Q: How does a binder grip a site made mostly of hydrophobic side chains on helices and loops, with a few polar groups among them? The target is a peroxiredoxin family protein from an unclassified Hydrogenobaculum, and the binder is a nanobody.

Target sequence: MGKLAFVISTQVHEKIQLAAMMASIHATVGGEVLFFVSMNGVLAFQKGKELKDRIIPEGEFSKLMLSKNVPNFINILKQIKMLGDVKIYACSMAMDVLGWHMEDLEEGLFDDVIGLTSFFDMAEDAKIIFV

Starting nanobody: QVQLQESGGGLVQAGGSLRLSCAASGTIDRFSIMGWYRQAPGKEREFVATIRSDGTTYYADSVKGRFTISRDNAKNTVYLQMNSLKPEDTAVYYCAVLTGRYFFEVYWGQGTQVTVSS

Co-folded model of the target and the binder:
């Protein structure tokens, strides 16, 4: 199976949710998945906040998903790390800008804080999906 | 909710065979994925094989040609036929079912030990 690398640069609920769903499919068929979370994407993973307080809706679908208790991208990502080879990294520049460390992010989800150079090394053979 | 009952693990000599079974109870939709994962001591859980309800199969490279996954949709049961077993196949084997109306509800079994002696 090939490698997929998701670059998450957005706090937009609908976009992160779909990316997590795509990653889930790939992982369950033996694919390798990488996440590199930077820019506003890092804000969507802040520990101690309710989901509605750390995402930005693109449109009506965000509200519908929340009202129907659709499994959110945090839960999806935590599940797929158990299913397959899934690694999730936070961008070091973005963390420095925020003054954040690993303990400021969702517990049990992020594997490390890395720079863009390390990400490109890991993603050399990957299909890269910019979100 | 989905409950999983694994069986078929045990001790076997290298070169031998085992057949694992996992029966799922509860509601499973027609787009479900059933599969097997394994975890050896001191290692992360790894993918072994999955099968879709339409019979499409996926295998890890390390087991391809030796292991065969199959499922009985009427019984909601997935099987793993393991042939030509090697000591490196020694692990706890976990059944997994991905189902649900919002795609990725994942249910895990408690695991069954497979030990391959040299």
């Amino acid at each position: 199976m090939g490698k997929l690398a998701f670059v998450i640069s957005t706090q937009v609920h609908e976009k992160i949710q779909l990316a997590a769903m795509m990653a889930s499919i790939h992982a369950t068929v033996g694919g390798e998945v990488l996440f590199f979370v930077s820019m506003n994407g890092v804000l969507a993973f802040q520990k101690g906040k309710e989901l509605k307080d750390r995402i930005i809706p693109e449109g009506e679908f965000s509200k519908l998903m929340l009202s129907k208790n659709v499994p959110n991208f945090i839960n999806i990502l935590k599940q797929i790390k158990m299913l397959g080879d899934v690694k999730i990294y936070a961008c070091s520049m973005a963390m420095d800008v925020l003054g954040w460390h690993m303990e400021d992010l969702e517990e049990g989800l992020f594997d490390d804080v890395i720079g863009l150079t390390s990400f490109f090394d890991m993603a050399e053979d990957a299909k890269i999906i910019f979100v | 909710q989905v409950q999983l009952q694994e069986s078929g693990g045990g001790l076997v000599q290298a070169g031998g065979s085992l057949r694992l079974s996992c029966a799922a109870s509860g509601t499973i939709d027609r787009f479900s994925i059933m599969g097997w994962y394994r975890q050896a001591p001191g290692k992360e859980r790894e993918f072994v094989a999955t099968i879709r309800s339409d019979g499409t199969t996926y295998y890890a490279d390390s087991v391809k040609g030796r292991f065969t996954i199959s499922r009985d949709n009427a019984k909601n049961t997935v099987y793993l036929q393991m042939n030509s077993l090697k000591p490196e196949d020694t692990a706890v084997y976990y059944c997994a079912v991905l189902t649900g109306r919002y795609f990725f509800e994942v249910y895990w079994g408690q695991g069954t030990q497979v030990t391959v002696s040299s």

A: It has to cover the greasy surface without burying polar groups unpaired. Every structure and binding effect here is a computational prediction, with no experimental measurement behind it. Numbering is sequential along each chain, not by an antibody scheme.

Initially, the binder's CDR2 and framework Phe47 lie against target Thr28, Val29 and Gly30. CDR3 stretches from target Met21 to Pro71 and Leu83, while framework Glu44 forms a salt bridge with target Lys87.

Q: What does T50Q/R52M/V106T do?

A: In CDR2, Thr50 hydrogen-bonds to the backbone of target Thr28, and Arg52 has no stable partner. CDR3's Val106 rests on target Gln79 and Leu83. The mutant is predicted to weaken binding, so the starting design remains the current lead. Its placement is too uncertain to read contacts from, and no single substitution can be blamed.

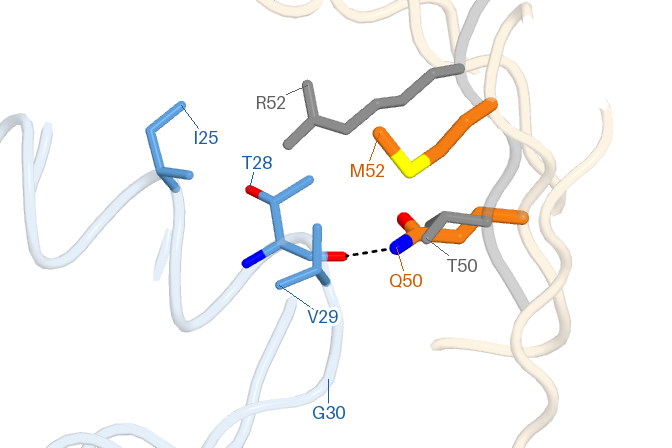
T50Q and R52M near target Ile25, Thr28, Val29 and Gly30, with old side chains gray, new ones orange and target residues blue. Dashes in these pictures mark polar contacts in a single prediction; the discussion ignores those that don't recur across predictions.

Q: And Y58N/Y102L/F104M?

A: CDR2's Tyr58 covers target Val29. In CDR3, Tyr102 lies on target Val70 and Pro71, and Phe104 on target Met21 and Ser24. Predicted binding weakens, and the mutant is set aside. No reliable arrangement emerges, though removing these rings together plausibly sacrifices hydrophobic coverage.

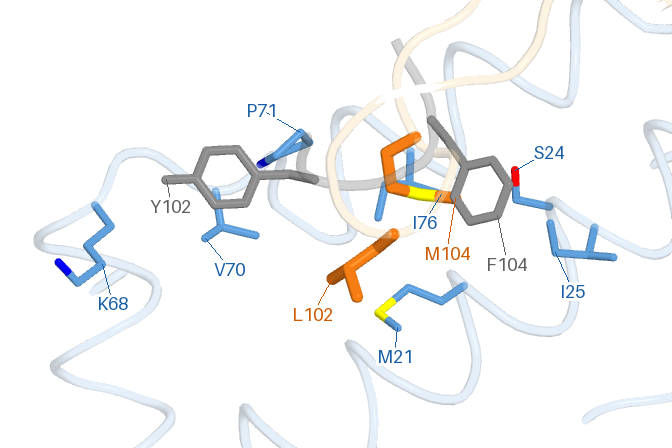
F104M and Y102L near target Met21, Ser24, Val70 and Pro71.

Q: What about R52L alone?

A: Arg52 makes no lasting contact with the target. The substitution is predicted to strengthen binding, and this mutant becomes the current lead. Leu52 only grazes target Val29, and Tyr102 loses target Pro71. The gain may come from removing an unpaired charge beside a nonpolar patch more than from new packing.

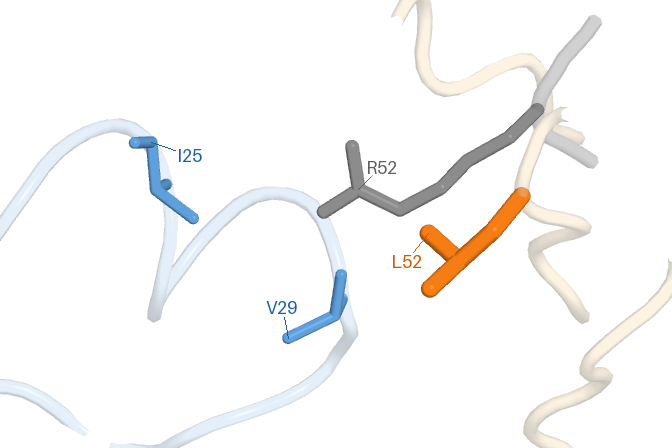
R52L beside target Ile25 and Val29.

Q: How does G100E fare?

A: Gly100, in CDR3, has no steady partner. Predicted binding is essentially unchanged, so glycine stays. Glu100 leans on target Ile25, but the binder's salt bridge to target Lys87 disappears, and the two effects may offset each other.

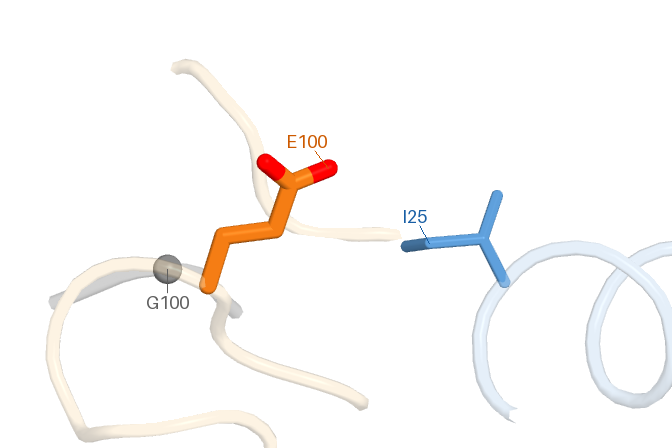
G100E beside target Ile25.

Q: What happens with F103I?

A: CDR3's Phe103 sits against target Pro71. The substitution is predicted to leave binding about the same and is not kept. Ile103 has no consistent target contact, which suggests that the ring's packing offers little net benefit.

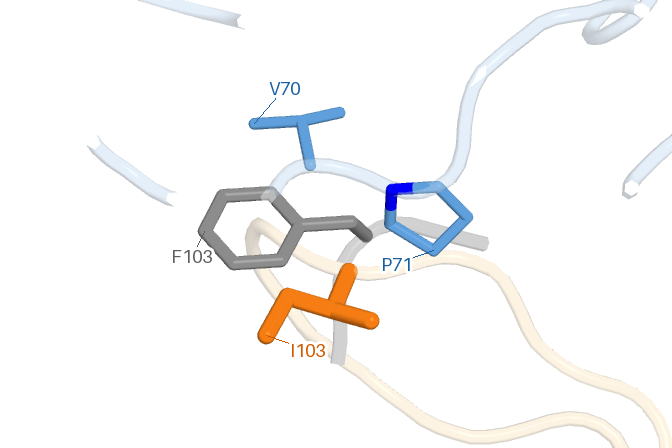
F103I near target Val70 and Pro71.

Q: And Y58D?

A: In the current lead, Tyr58 covers target Met1 and Val29. Aspartate is predicted to weaken binding greatly and is dropped. The mutant has no dependable placement, but a short, charged side chain is probably a poor cover for these hydrophobic residues.

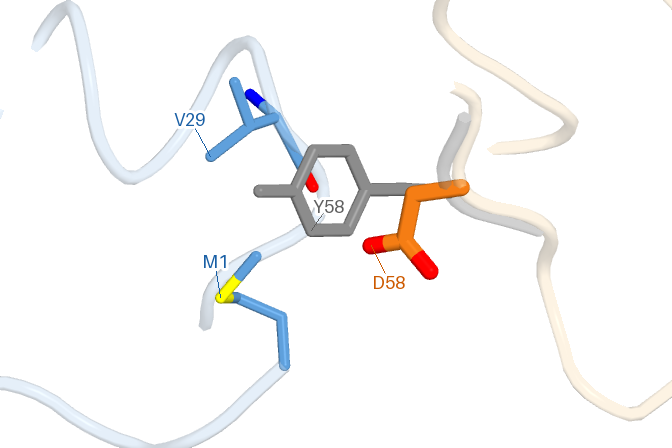
Y58D beside target Met1 and Val29.

Q: What does L98R do?

A: Leu98, in CDR3, rests on target Thr28. Predicted binding hardly moves, and leucine stays. Arg98 packs against target Ser24 and Thr28 and hydrogen-bonds to both, while Phe104 picks up target Ile76. The new bonds may only repay the cost of taking a charge out of water.

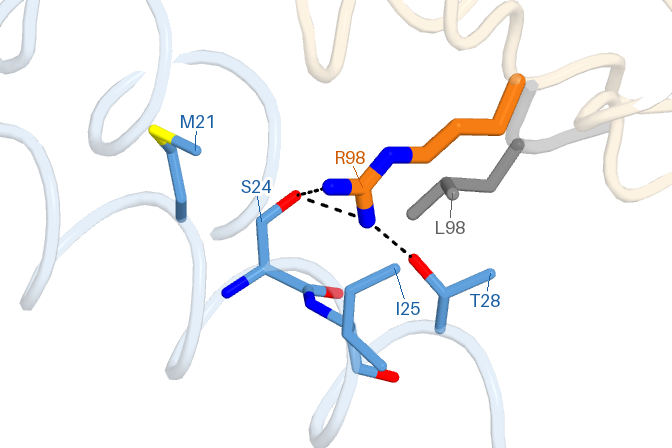
L98R among target Met21, Ser24, Ile25 and Thr28.

Q: What about F103G?

A: This removes the ring lying on target Pro71. It is predicted to strengthen binding, and the current lead now carries R52L/F103G. Gly103 just brushes target Ile25, which Phe104 releases, and framework Arg45 gains a backbone-to-backbone hydrogen bond with target Gly84. Since isoleucine makes no difference here, glycine's tiny size or backbone freedom may let the loop settle better.

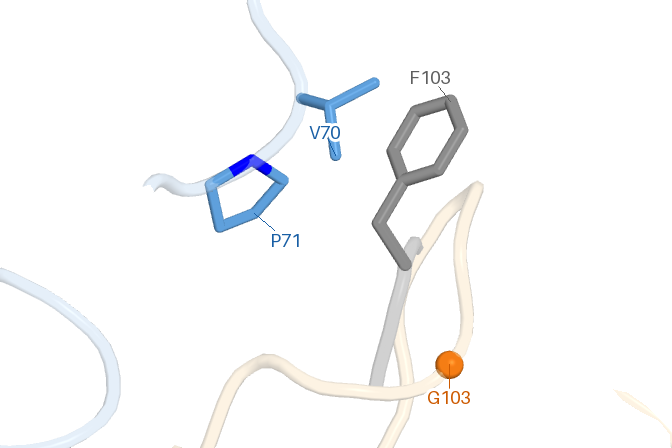
F103G near target Val70 and Pro71.

Q: How does R101L fare?

A: CDR3's Arg101 only skims target Lys68. Leucine is predicted to weaken binding, so arginine stays. Leu101 finds no steady partner. Binder Ile33 and Thr50 gain packing on target Thr28, but Glu44 and Arg45 lose target Gly84. An exposed position may simply suit a charged residue better.

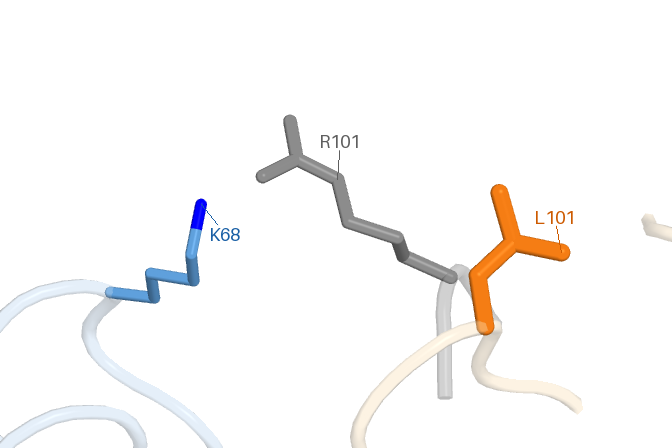
R101L near target Lys68.

Q: And T50S/L98W/Y102T?

A: Thr50 now lightly touches target Thr28 and Val29. Leu98 lies on target Ser24, Ile25 and Thr28, and Tyr102 on target Val70 and Pro71. Together the substitutions are predicted to weaken binding, and none is kept. Ser50 hydrogen-bonds to the backbone of target Thr28, and Trp98 bonds to Ser24 while covering Ile25 and Thr28. Thr102 scarcely reaches its partners. That lost coverage could outweigh the new bonds, although the effects cannot be separated.

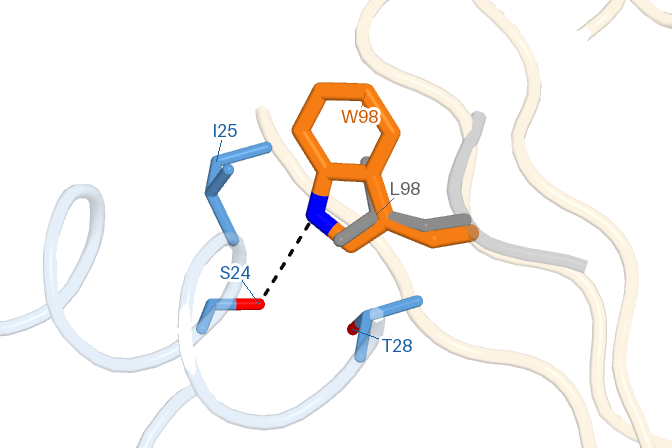
L98W beside target Ser24, Ile25 and Thr28.

Q: What does G100E do with Gly103 present?

A: Gly100 still lacks a stable partner. Once again predicted binding holds level, and glycine stays. Glu100 meets target Ile25, as does Phe104. Binder Ile33 and Thr50 gain target Thr28, but Ile33 loses Val29 and the framework loses its contacts with target Gly84. The interface seems to trade contacts without profit.

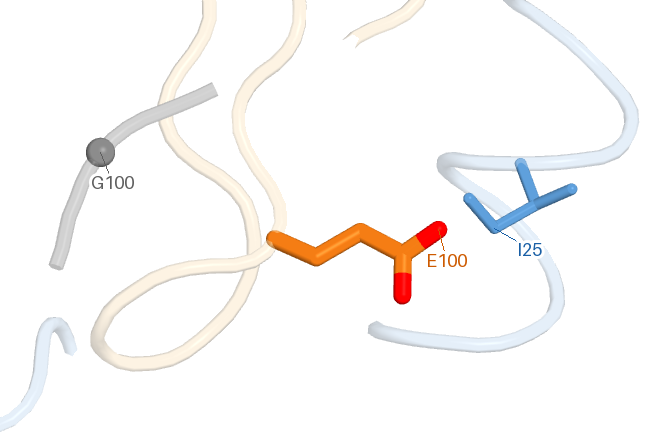
G100E beside target Ile25, with the old binder overlaid on the new pose.

Q: What about Y58F/E105L/V106L?

A: Tyr58 covers target Met1 and Val29, and CDR3's Glu105 lies on target Pro71. Val106 now only grazes target Ser24, Thr28, Gln79 and Ile80. The mutant is predicted to strengthen binding greatly and becomes the current lead, with all three substitutions retained.

Phe58 and Leu105 keep their predecessors' partners. Leu106 packs against target Gln79 and Leu83 and makes a backbone hydrogen bond to Gln79. Framework Tyr37 gains a bond to the backbone of target Ala27, and Ile33 and Phe104 add packing, while the contacts with target Gly84 and Leu98's contact with Ser24 go. A closer nonpolar fit is a likely reason, but this mutant cannot apportion the credit.

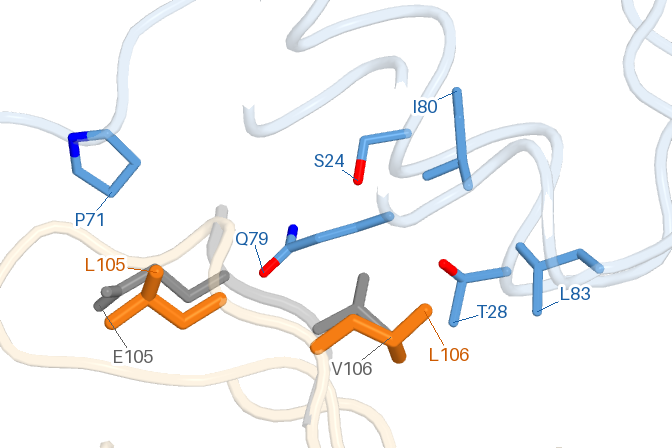
V106L and E105L near target Pro71, Gln79, Ile80 and Leu83.

Q: And F58L/L105T/L106Y?

A: Phe58 covers target Met1 and Val29, Leu105 target Pro71, and Leu106 target Gln79 and Leu83. Predicted binding weakens sharply, so the current lead stands. Leu58 keeps its partners, but Thr105 makes only glancing contact. Tyr106 retains leucine's contacts, reaches target Ile80, and hydrogen-bonds to Thr28 and the Ser24 backbone. Meanwhile Tyr37 loses its bond to target Ala27, and framework Trp108 leaves target Met82. The large ring may crowd its neighbours, though the other substitutions could also contribute.

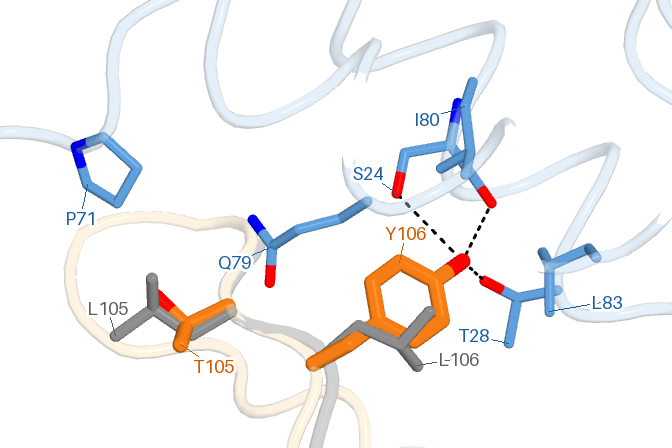
L106Y and L105T among target Ser24, Thr28, Pro71, Gln79 and Leu83.

Q: What does L106I do?

A: It rearranges the side chain resting on target Gln79 and Leu83. The isomer is predicted to weaken binding and is not adopted. Ile106 keeps its packing and backbone bond to Gln79 but meets target Ile80 instead of Leu83, and Phe104 loses its own backbone bond to Gln79. Shape evidently matters as well as hydrophobicity.

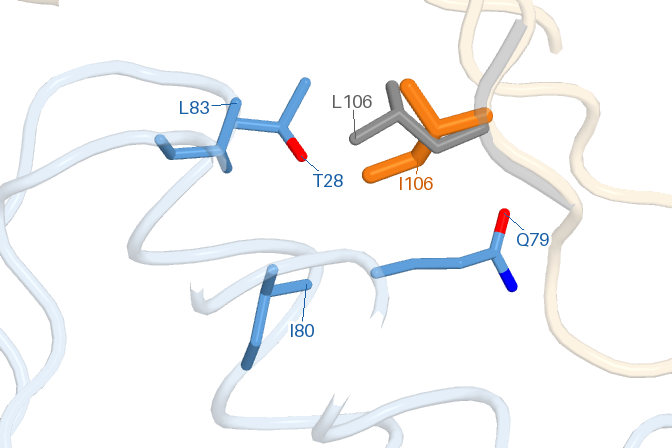
L106I among target Thr28, Gln79, Ile80 and Leu83.

Q: And L106A?

A: This trims the same leucine, on target Gln79 and Leu83, to a methyl group. A large weakening of binding is predicted, and leucine stays. Ala106 holds Gln79 but falls short of Leu83. Thr50 gains target Thr28, while Tyr37 loses its bond to target Ala27. The small side chain probably leaves a gap.

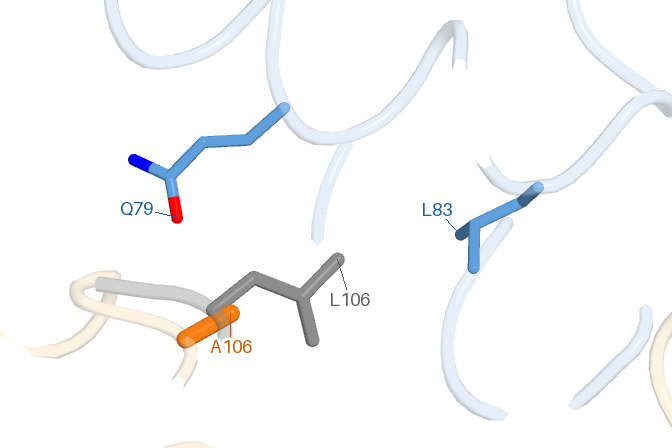
L106A beside target Gln79 and Leu83.

Q: How does L98V fare?

A: Leu98 sits on target Thr28. Valine is predicted to weaken binding severely and is discarded. Val98 still packs there, although Phe104 loses its backbone bond to target Gln79. These contacts hardly explain so large an effect. Because arginine is tolerated in an earlier lead, the position may need length, or no branching next to the backbone.

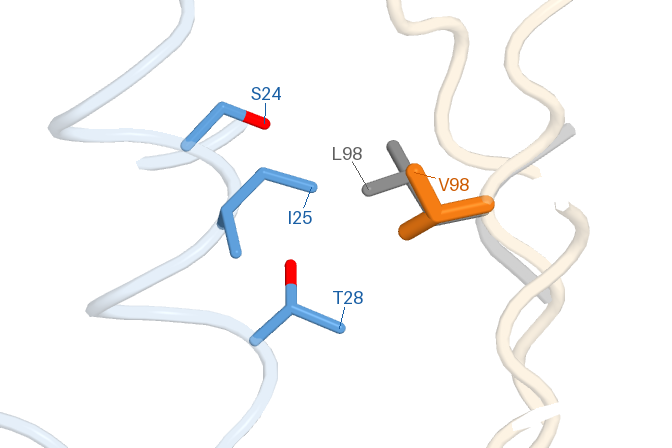
L98V beside target Ser24, Ile25 and Thr28.

Q: What about I33V/Y102W/L105Y?

A: CDR1's Ile33 lies on target Thr28 and Val29, Tyr102 on target Val70, and Leu105 on target Pro71. The combination is predicted to weaken binding markedly and is not carried forward. Val33 merely brushes Thr28, Trp102 moves to target Lys68, and Tyr105 stays on Pro71. Uncovering the target's valines may be costly, but no substitution is isolated.

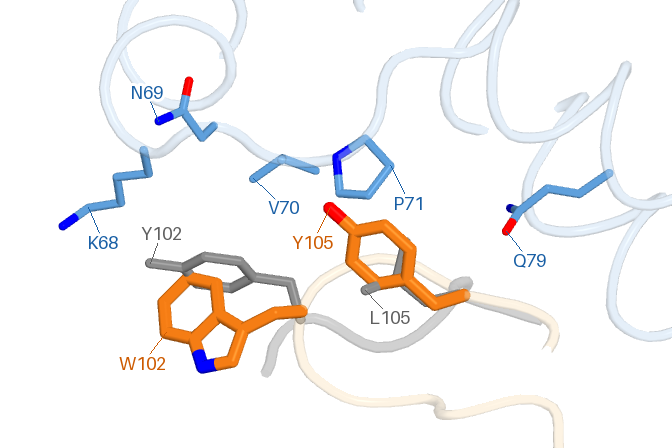
Y102W and L105Y near target Lys68, Val70 and Pro71.

Q: And L106S?

A: Leu106 supplies packing on target Gln79 and Leu83, plus the backbone bond to Gln79. With serine, predicted binding weakens steeply, so leucine remains. Ser106 keeps only the backbone bond. Thr50 gains target Thr28, but Tyr37 and Phe104 lose their bonds to target Ala27 and Gln79. As with alanine, missing nonpolar bulk is the likely cause.

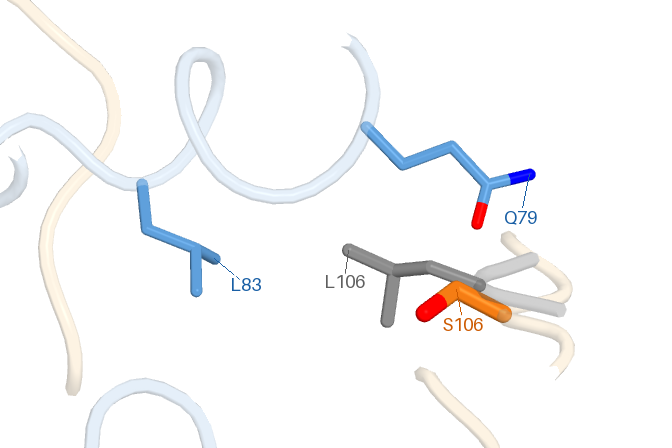
L106S beside target Gln79 and Leu83.

Q: Which design comes out best overall?

A: The one carrying R52L/Y58F/F103G/E105L/V106L. It is predicted to bind far more strongly than the starting nanobody, and its interface is modelled with confidence.

Final nanobody: QVQLQESGGGLVQAGGSLRLSCAASGTIDRFSIMGWYRQAPGKEREFVATILSDGTTFYADSVKGRFTISRDNAKNTVYLQMNSLKPEDTAVYYCAVLTGRYGFLLYWGQGTQVTVSS

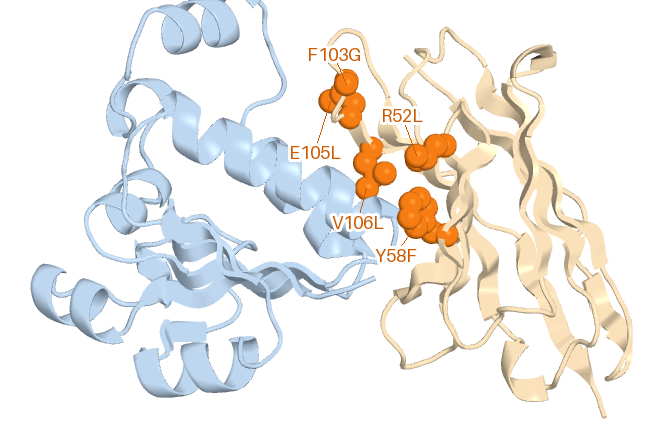
The whole final complex, with the target pale blue, the binder pale orange and side chains that differ from the start as orange spheres.

Q: So what does this target want from a binder?

A: The predictions favor well-fitted hydrophobic side chains, supported by backbone hydrogen bonds. Binder position 106 does best with leucine against target Gln79 and Leu83, and position 98 suits leucine against target Thr28. An aromatic ring at 58 covers target Met1 and Val29, helped at Val29 by Ile33 and Phe47. Leucine at 52 and glycine at 103 help despite little direct contact.

The favored design also sets Phe104 on target Met21, Ile25 and Ile76, Tyr102 on Val70, and Leu105 on Pro71, though none is tested alone. From the framework, Tyr37 and Trp108 cover target Leu83, Tyr37 bonds to the backbone of target Ala27 and Thr28, and Glu44 pairs with target Lys87.

The predictions argue against aspartate at 58, valine at 98, leucine at 101, and isoleucine or small residues at 106. Extra side-chain hydrogen bonds, in these mutants, bring no predicted gain in binding.